A phenylalanine on a loop near the N-terminus marks this site on a DUF397 domain-containing protein from Streptomyces. Nearby lie several strands and a loop toward the C-terminus. The binder is a nanobody, and every structure and binding effect described here is computed rather than measured.

Target: MKLFDVPSLWHVRLTGGGLVHVWADGYSIDGGCYVFDVLATASLEYQAGVAVTAKTPTDPERVCVAVARIPASAVEELHTAGIGPERSCDCSDD

Starting nanobody: QVQLVESGGGSVQAGGSLRLSCAASGSTSRISAVGWFRQAPGKEREGVAALIVATGTTYYADSVKGRFTVSLDNAKNTVYLQMNSLKPEDTALYYCAAKVLVPVSPTSVRPAIYWGQGTQVTVSA

The predicted pose of the binder on its target:
């Protein structure tokens, strides 16, 4: 399973035409923002210095940590590149 | 809902080559990474090779670096594992796997891993 521990690349298209690349395990929408996070191992001391978005039920040192927060009003579209002949990710070549 | 079907396994003498294929179907646009894992009898399943779809970046287990190559044919929804210079210790059941980004609620997306059934590779001395 270690080979799949690398976060996924998200392409976030902004309403102004820009593109942001975010490496994250996933996202949640909170307070009008997309909050991208990664699952990480972090001591309780380290957690005080980062934005913890979720805690696991069974291990207090396995937490989700925010890596980006983007206002939903600024996001036109977001995705990660997939596979398939019918799918064209306009931003996949960047 | 992603389905993965492996093929290309078989028997080969040490030093030989095989190419495994993994055909993906279903919600393939949600696949963010693909990879190959293997399990030998009496051992734990181990990662062999992975490919990040968005960037084409590849990762390999140290035991296969320089001998194995993972690749993706996006037009065919097919992932390959080219295995060269095969050794008896490469004998295992090989699994294709996909990391799929799943909407788990209207407001959140989480990763999940889908597995194929496996294809046997046997390398004789």
């Amino acid at each position: 399973m270690k080979l799949f521990d690398v976060p996924s690349l998200w392409h976030v298209r902004l309403t102004g035409g820009g593109l942001v690349h975010v490496w994250a395990d996933g996202y949640s929408i909170d307070g009008g923002c997309y909050v991208f996070d990664v699952l990480a191992t972090a001591s309780l001391e380290y957690q005080a210095g980062v934005a913890v978005t979720a805690k696991t039920p069974t291990d207090p040192e396995r937490v989700c940590v925010a890596v980006a927060r983007i206002p939903a009003s600024a996001v036109e579209e977001l995705h990660t590149a997939g596979i398939g002949p019918e799918r064209s990710c306009d931003c996949s070549d960047d | 809902q992603v389905q993965l079907v492996e093929s290309g396994g078989g028997s080969v003498q040490a030093g030989g080559s095989l190419r495994l294929s993994c055909a993906a179907s279903g919600s393939t646009s949600r696949i963010s990474a693909v990879g190959w894992f293997r399990q030998a009898p009496g051992k734990e399943r181990e990662g062999v090779a992975a490919l990040i779809v968005a960037t084409g970046t590849t990762y390999y287990a140290d035991s296969v670096k320089g001998r194995f190559t993972v690749s993706l044919d996006n037009a065919k929804n097919t992932v390959y594992l080219q295995m060269n210079s095969l050794k008896p210790e490469d004998t295992a059941l090989y699994y294709c796997a996909a990391k799929v980004l799943v909407p788990v609620s209207p407001t959140s997306v989480r990763p999940a891993i889908y597995w194929g059934q496996g294809t046997q590779v046997t390398v004789s001395a």

Numbering runs sequentially along each chain, with no antibody scheme. Residues belong to the nanobody unless assigned to the target. Each variant is compared with the working design, the best so far, which changes only when a variant is carried forward.

Does S108Q improve recognition of the target?

Prediction: No; recognition is about the same. Ser108 in CDR3 rests against target Ser28. Glutamine adds a hydrogen bond to that residue, but contacts from Asn77 and Arg110 disappear, perhaps cancelling the gain.

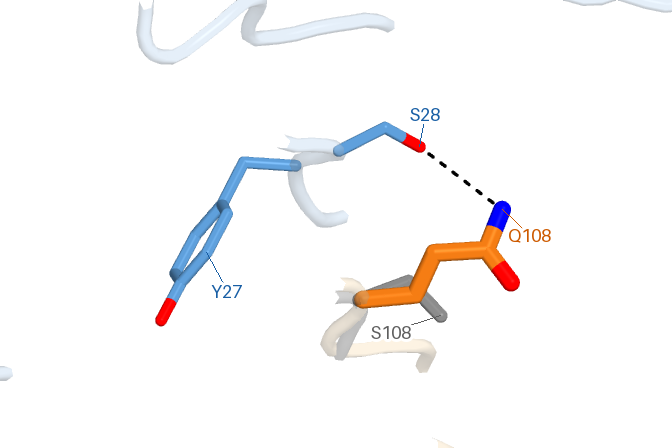
S108Q beside target Tyr27 and Ser28, with the old side chain gray, the new one orange and target residues blue. Each close-up shows one of several predicted models, with close polar atoms joined by dashes; the text counts only contacts that most of the models share.

Does L101F weaken or strengthen binding?

Prediction: It weakens binding. In CDR3, phenylalanine touches the same target residues as leucine: Ser8, Trp10 and Thr80. However, Ser108 and Arg110 lose packing, suggesting that the bulkier ring disturbs the loop's fit.

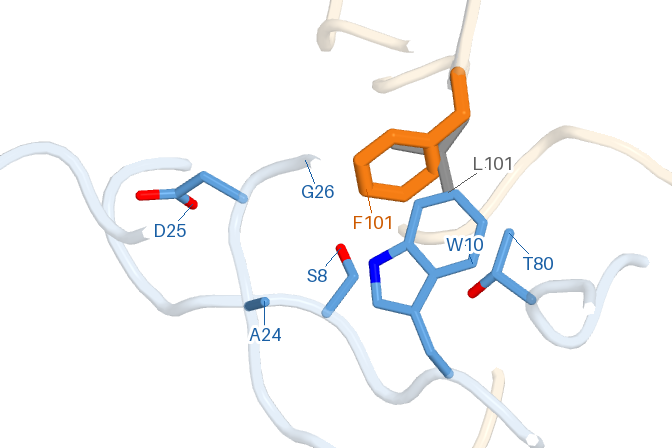
L101F among target Ser8, Trp10, Asp25 and Thr80.

After G35M and T107V, how well does the nanobody bind?

Prediction: Probably less well, and its placement becomes uncertain. Gly35 in CDR1 only grazes target Phe4, while Thr107 in CDR3 packs against target Ile29 and pairs with its backbone. Methionine adds bulk and valine removes a hydroxyl; either could be responsible.

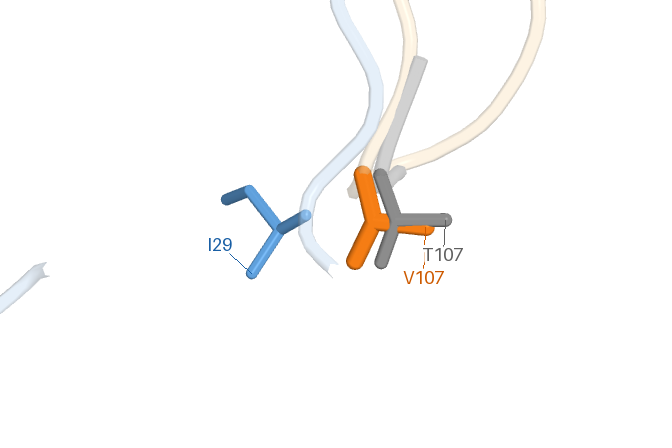
T107V beside target Ile29.

Which way does affinity move with R110F?

Prediction: Downward, with no reliable binding arrangement. Arg110 in CDR3 lies against target Gly26 and forms a salt bridge with target Asp37. An uncharged ring cannot replace that bridge, which plausibly explains the decline.

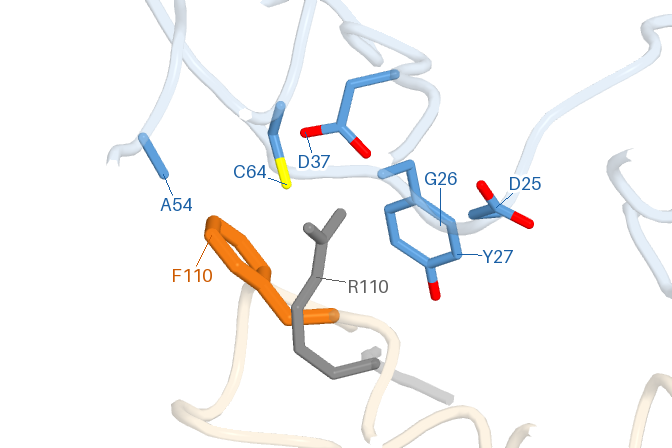
R110F near target Asp25, Gly26, Tyr27 and Asp37.

Does I52N confer better recognition?

Prediction: No, recognition worsens. Ile52 in CDR2 nestles against target Val6 and Trp23, whereas asparagine merely brushes target Val6, Pro7 and Ser8. A polar amide seems a poor substitute on this hydrophobic patch.

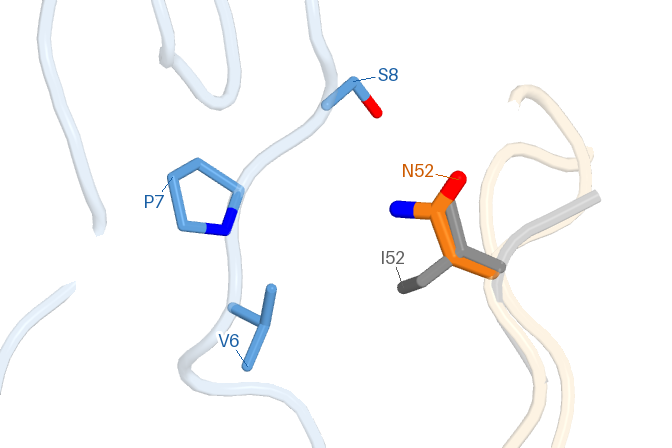
I52N near target Val6, Pro7 and Ser8, with the old binder laid onto the new pose.

Do L101D and S108L weaken or strengthen binding?

Prediction: They strengthen it. Where Leu101 only packed, aspartate hydrogen-bonds to target Ser8 and Thr80 while still touching target Trp10. Leu108 keeps the contact with target Ser28. Pairing a carboxylate with two hydroxyls is an attractive explanation, though the mutations are not tested separately. Both are carried forward into the working design.

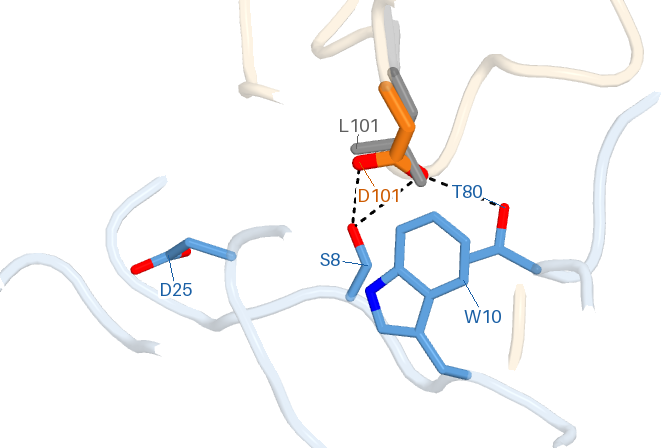
L101D among target Ser8, Trp10, Asp25 and Thr80.

How well does the nanobody bind with A50G and A98S?

Prediction: Probably about as well as before. Ala50 in CDR2 packs against target Leu3 and Phe4; glycine only skims the leucine, and Tyr59 loses its packing against target Val6. Position 98 in CDR3 stays marginal to target Phe4. These small losses appear tolerable.

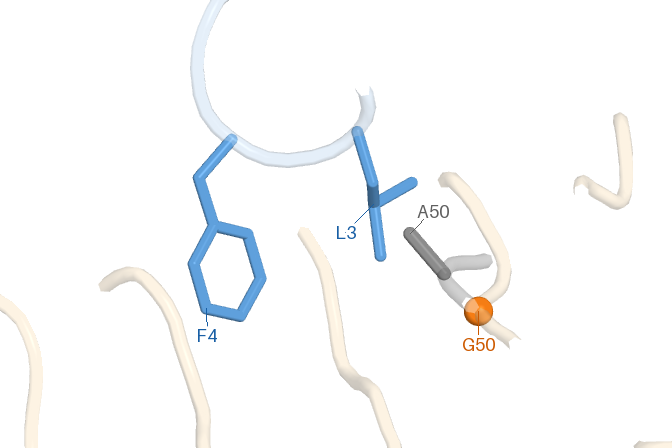
A50G beside target Leu3 and Phe4.

In which direction does S32R move affinity?

Prediction: Sharply downward, and the complex can no longer be modelled with confidence. Ser32 in CDR1 sits against target Ser8 and hydrogen-bonds to it. A long, positive arginine may not fit where this small polar residue does.

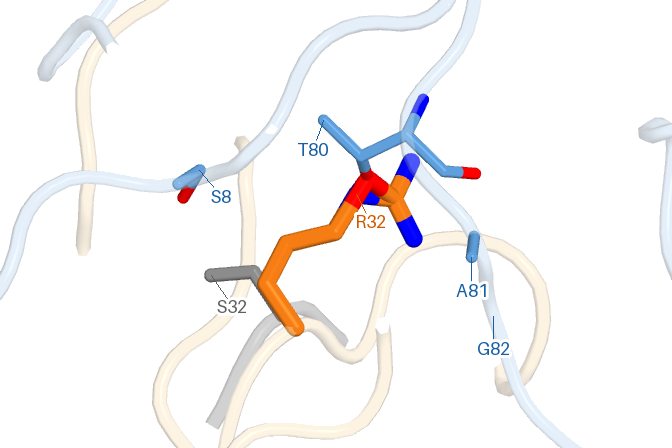
S32R near target Ser8, Thr80, Ala81 and Gly82.

Do V34T, V53N and L108V improve recognition?

Prediction: No, it becomes much worse. Position 34 in CDR1 still only grazes target Phe4, and Val108 still touches target Ser28. In CDR2, Val53 contacts target Gly82 and Ile83, but asparagine keeps only the isoleucine. Thr28 also loses its hydrogen bonds and packing with target Ile83. A polar group beside that hydrophobic residue may be costly, but no single mutation can be blamed.

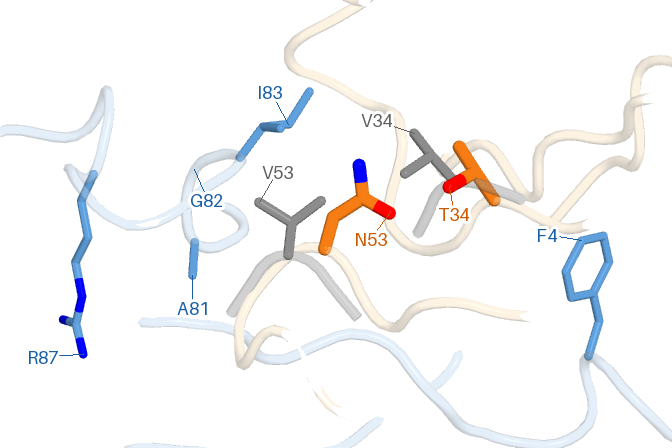
V53N and V34T, with target Phe4, Gly82 and Ile83.

Is binding weakened or strengthened by D101P?

Prediction: Weakened. Proline packs against target Trp10 and Thr80 but cannot make aspartate's hydrogen bonds to target Ser8 and Thr80. A new backbone bond between Ser29 and target Gly82 apparently does not compensate. This supports a role for the carboxylate, although proline also constrains the backbone.

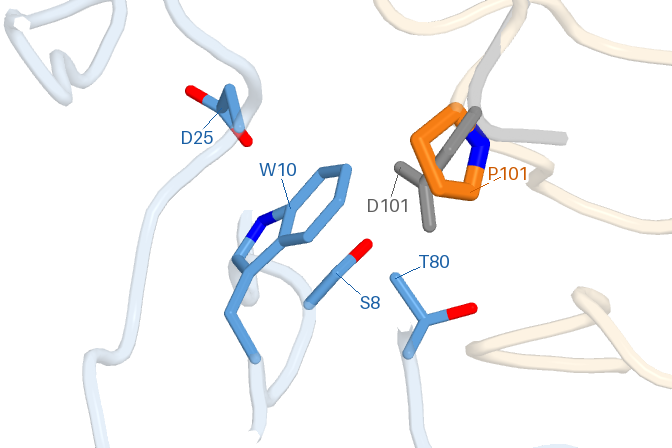
D101P among target Ser8, Trp10, Asp25 and Thr80.

After I31F, how well does the nanobody bind?

Prediction: Probably better than before. Both side chains at this CDR1 position pack against target Ile83, and the ring may offer a broader hydrophobic surface. Asp101 gains packing with target Thr80, and Arg110 gains a hydrogen bond to the backbone of target Asp25. Thr28 loses its hold on target Ile83, so that hold seems dispensable. Phe31 joins the working design.

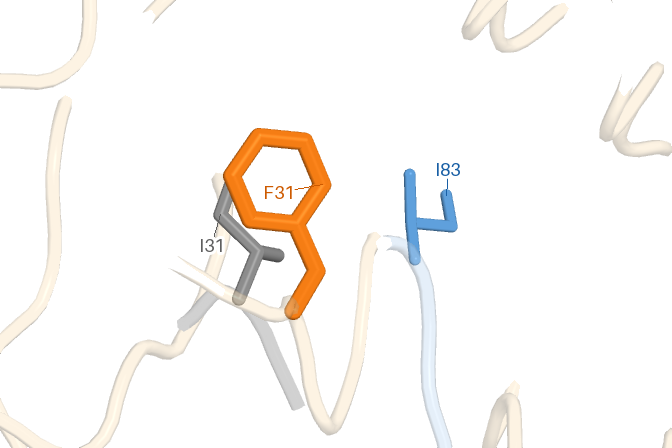
I31F beside target Ile83.

Which way does affinity move with R30S, F31W and V109Y?

Prediction: Steeply downward, leaving the docking in doubt. In CDR1, Arg30 leans on target His79 and Phe31 on target Ile83. In CDR3, Val109 packs against target Trp10 and Tyr27 and pairs with the tyrosine's backbone. Shortening the arginine could remove packing, and either enlarged side chain could crowd the interface; their effects cannot be separated.

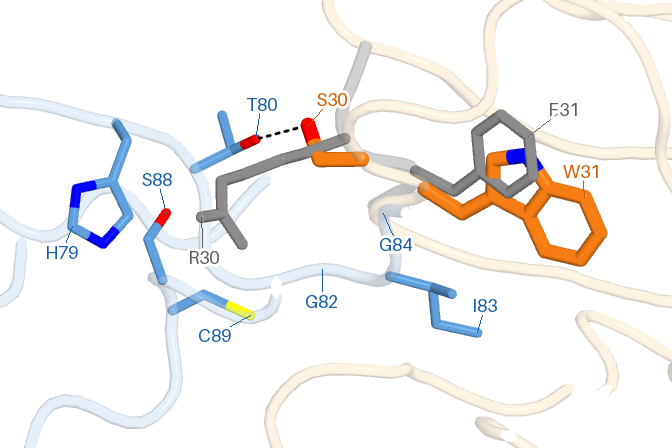
R30S and F31W near target His79, Gly82 and Ile83.

Do T28E, R30A and R110L confer improved recognition?

Prediction: No, recognition declines. Thr28 in CDR1 has no stable contact, and glutamate hardly reaches target Arg87. Ala30 gives up the packing against target His79. Leu110 loses both the salt bridge to target Asp37 and the hydrogen bond to target Asp25. That echoes R110F, though all three mutations may contribute.

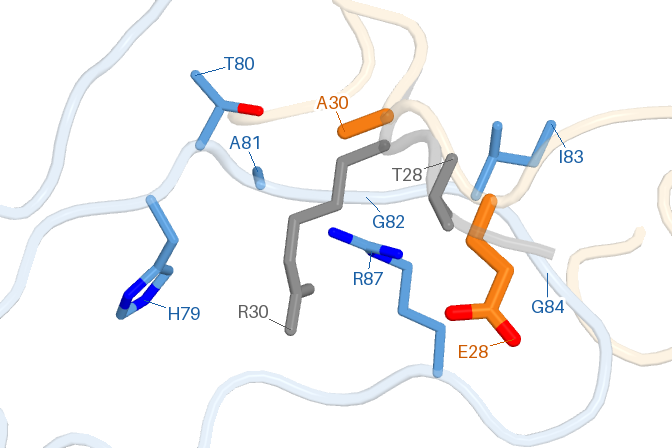
R30A and T28E near target His79, Gly82, Ile83 and Arg87.

Do S32D, Y59P and I113V weaken or strengthen binding?

Prediction: They strengthen it. Asp32 keeps serine's hydrogen bond to target Ser8 and adds bonds to target Thr80 and the backbone of target Gly82. In CDR2, Pro59 packs against target Leu3, which tyrosine only brushed. In CDR3, Val113 preserves the contact with target Phe4. Ala54 also replaces Ile52 against target Trp23. The richer polar network is a plausible cause, but the gain belongs to the set, and all three are carried forward.

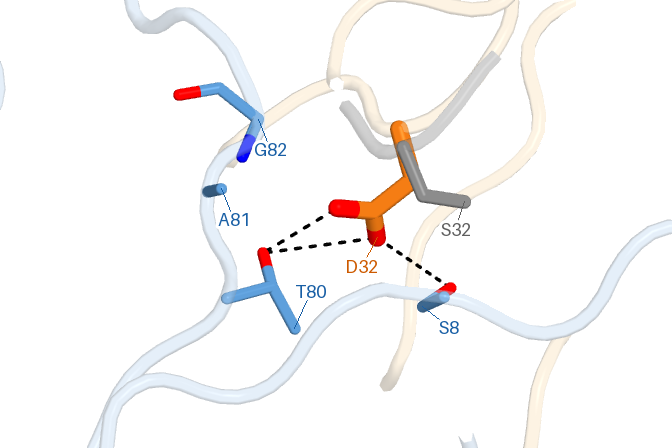
S32D among target Ser8, Thr80, Ala81 and Gly82.

With I52V, how well does the nanobody bind?

Prediction: Probably about as well as before. Ile52 now scarcely touches target Leu3 and Val6, and valine makes no lasting contact. Ala54 loses target Trp23 while Arg30 gains target Ile83. Unlike the earlier asparagine, valine stays hydrophobic, and there is now little packing to lose.

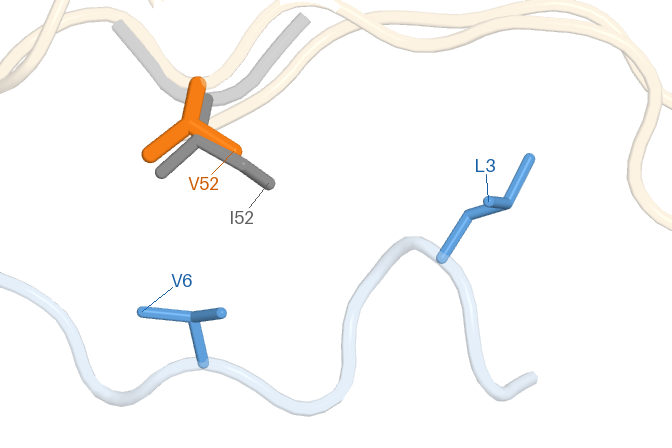
I52V near target Leu3 and Val6.

Where does F31Y take the affinity?

Prediction: Nowhere; it stays about level. Both residues make the same backbone-to-backbone hydrogen bond with target Ile83. The added hydroxyl finds no target partner, which fits its lack of effect.

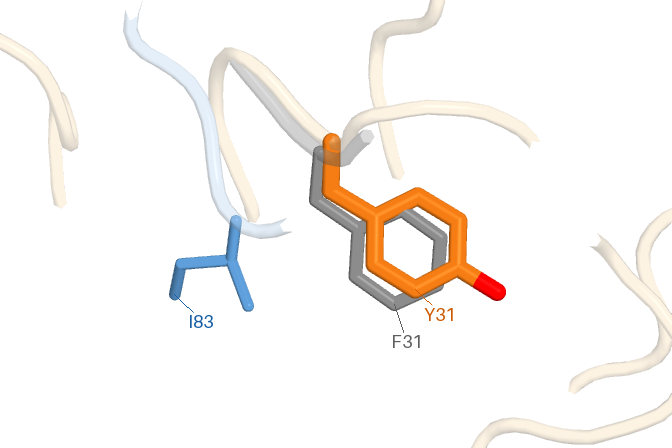
F31Y beside target Ile83.

The best design overall carries I31F, S32D, Y59P, L101D, S108L and I113V. It is predicted to bind far better than the starting nanobody, with a confidently modelled interface.

Final nanobody: QVQLVESGGGSVQAGGSLRLSCAASGSTSRFDAVGWFRQAPGKEREGVAALIVATGTTPYADSVKGRFTVSLDNAKNTVYLQMNSLKPEDTALYYCAAKVDVPVSPTLVRPAVYWGQGTQVTVSA

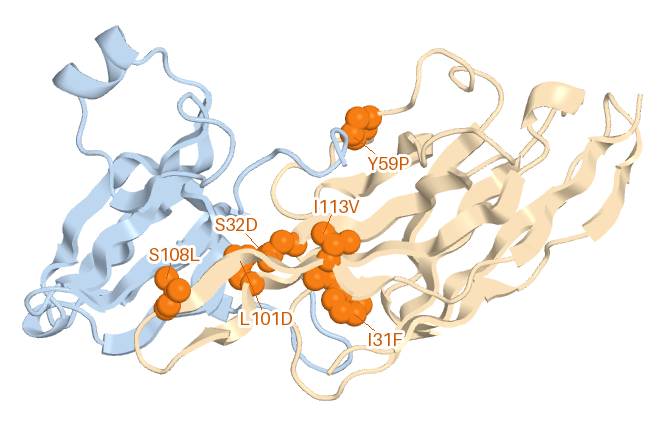
The final complex, with the target pale blue, the binder pale orange and side chains that differ from the start as orange spheres.

The predictions favor a largely hydrophobic cradle for the target's N-terminal loop. Ala33, Phe37, Ala50, Ala97 and Val113 surround target Phe4, while Lys99 hydrogen-bonds to the loop's backbone. At target Ile83, the favored arrangement has phenylalanine or tyrosine at 31, with Val53 and framework Leu72 alongside. Around target Ser8 and Thr80, short hydrogen-bond acceptors fare best, namely aspartates at 32 and 101. Thr107 and Val109 pair with the backbone of target Ile29 and Tyr27, and arginine at 110 supplies the positive charge for target Asp37.

The predictions disfavor arginine at 32, phenylalanine or proline at 101, asparagine at 52 and hydrophobic replacements for Arg110. Asparagine at 53 and extra bulk at 35 or 109 are also suspect, though each appears only alongside other mutations.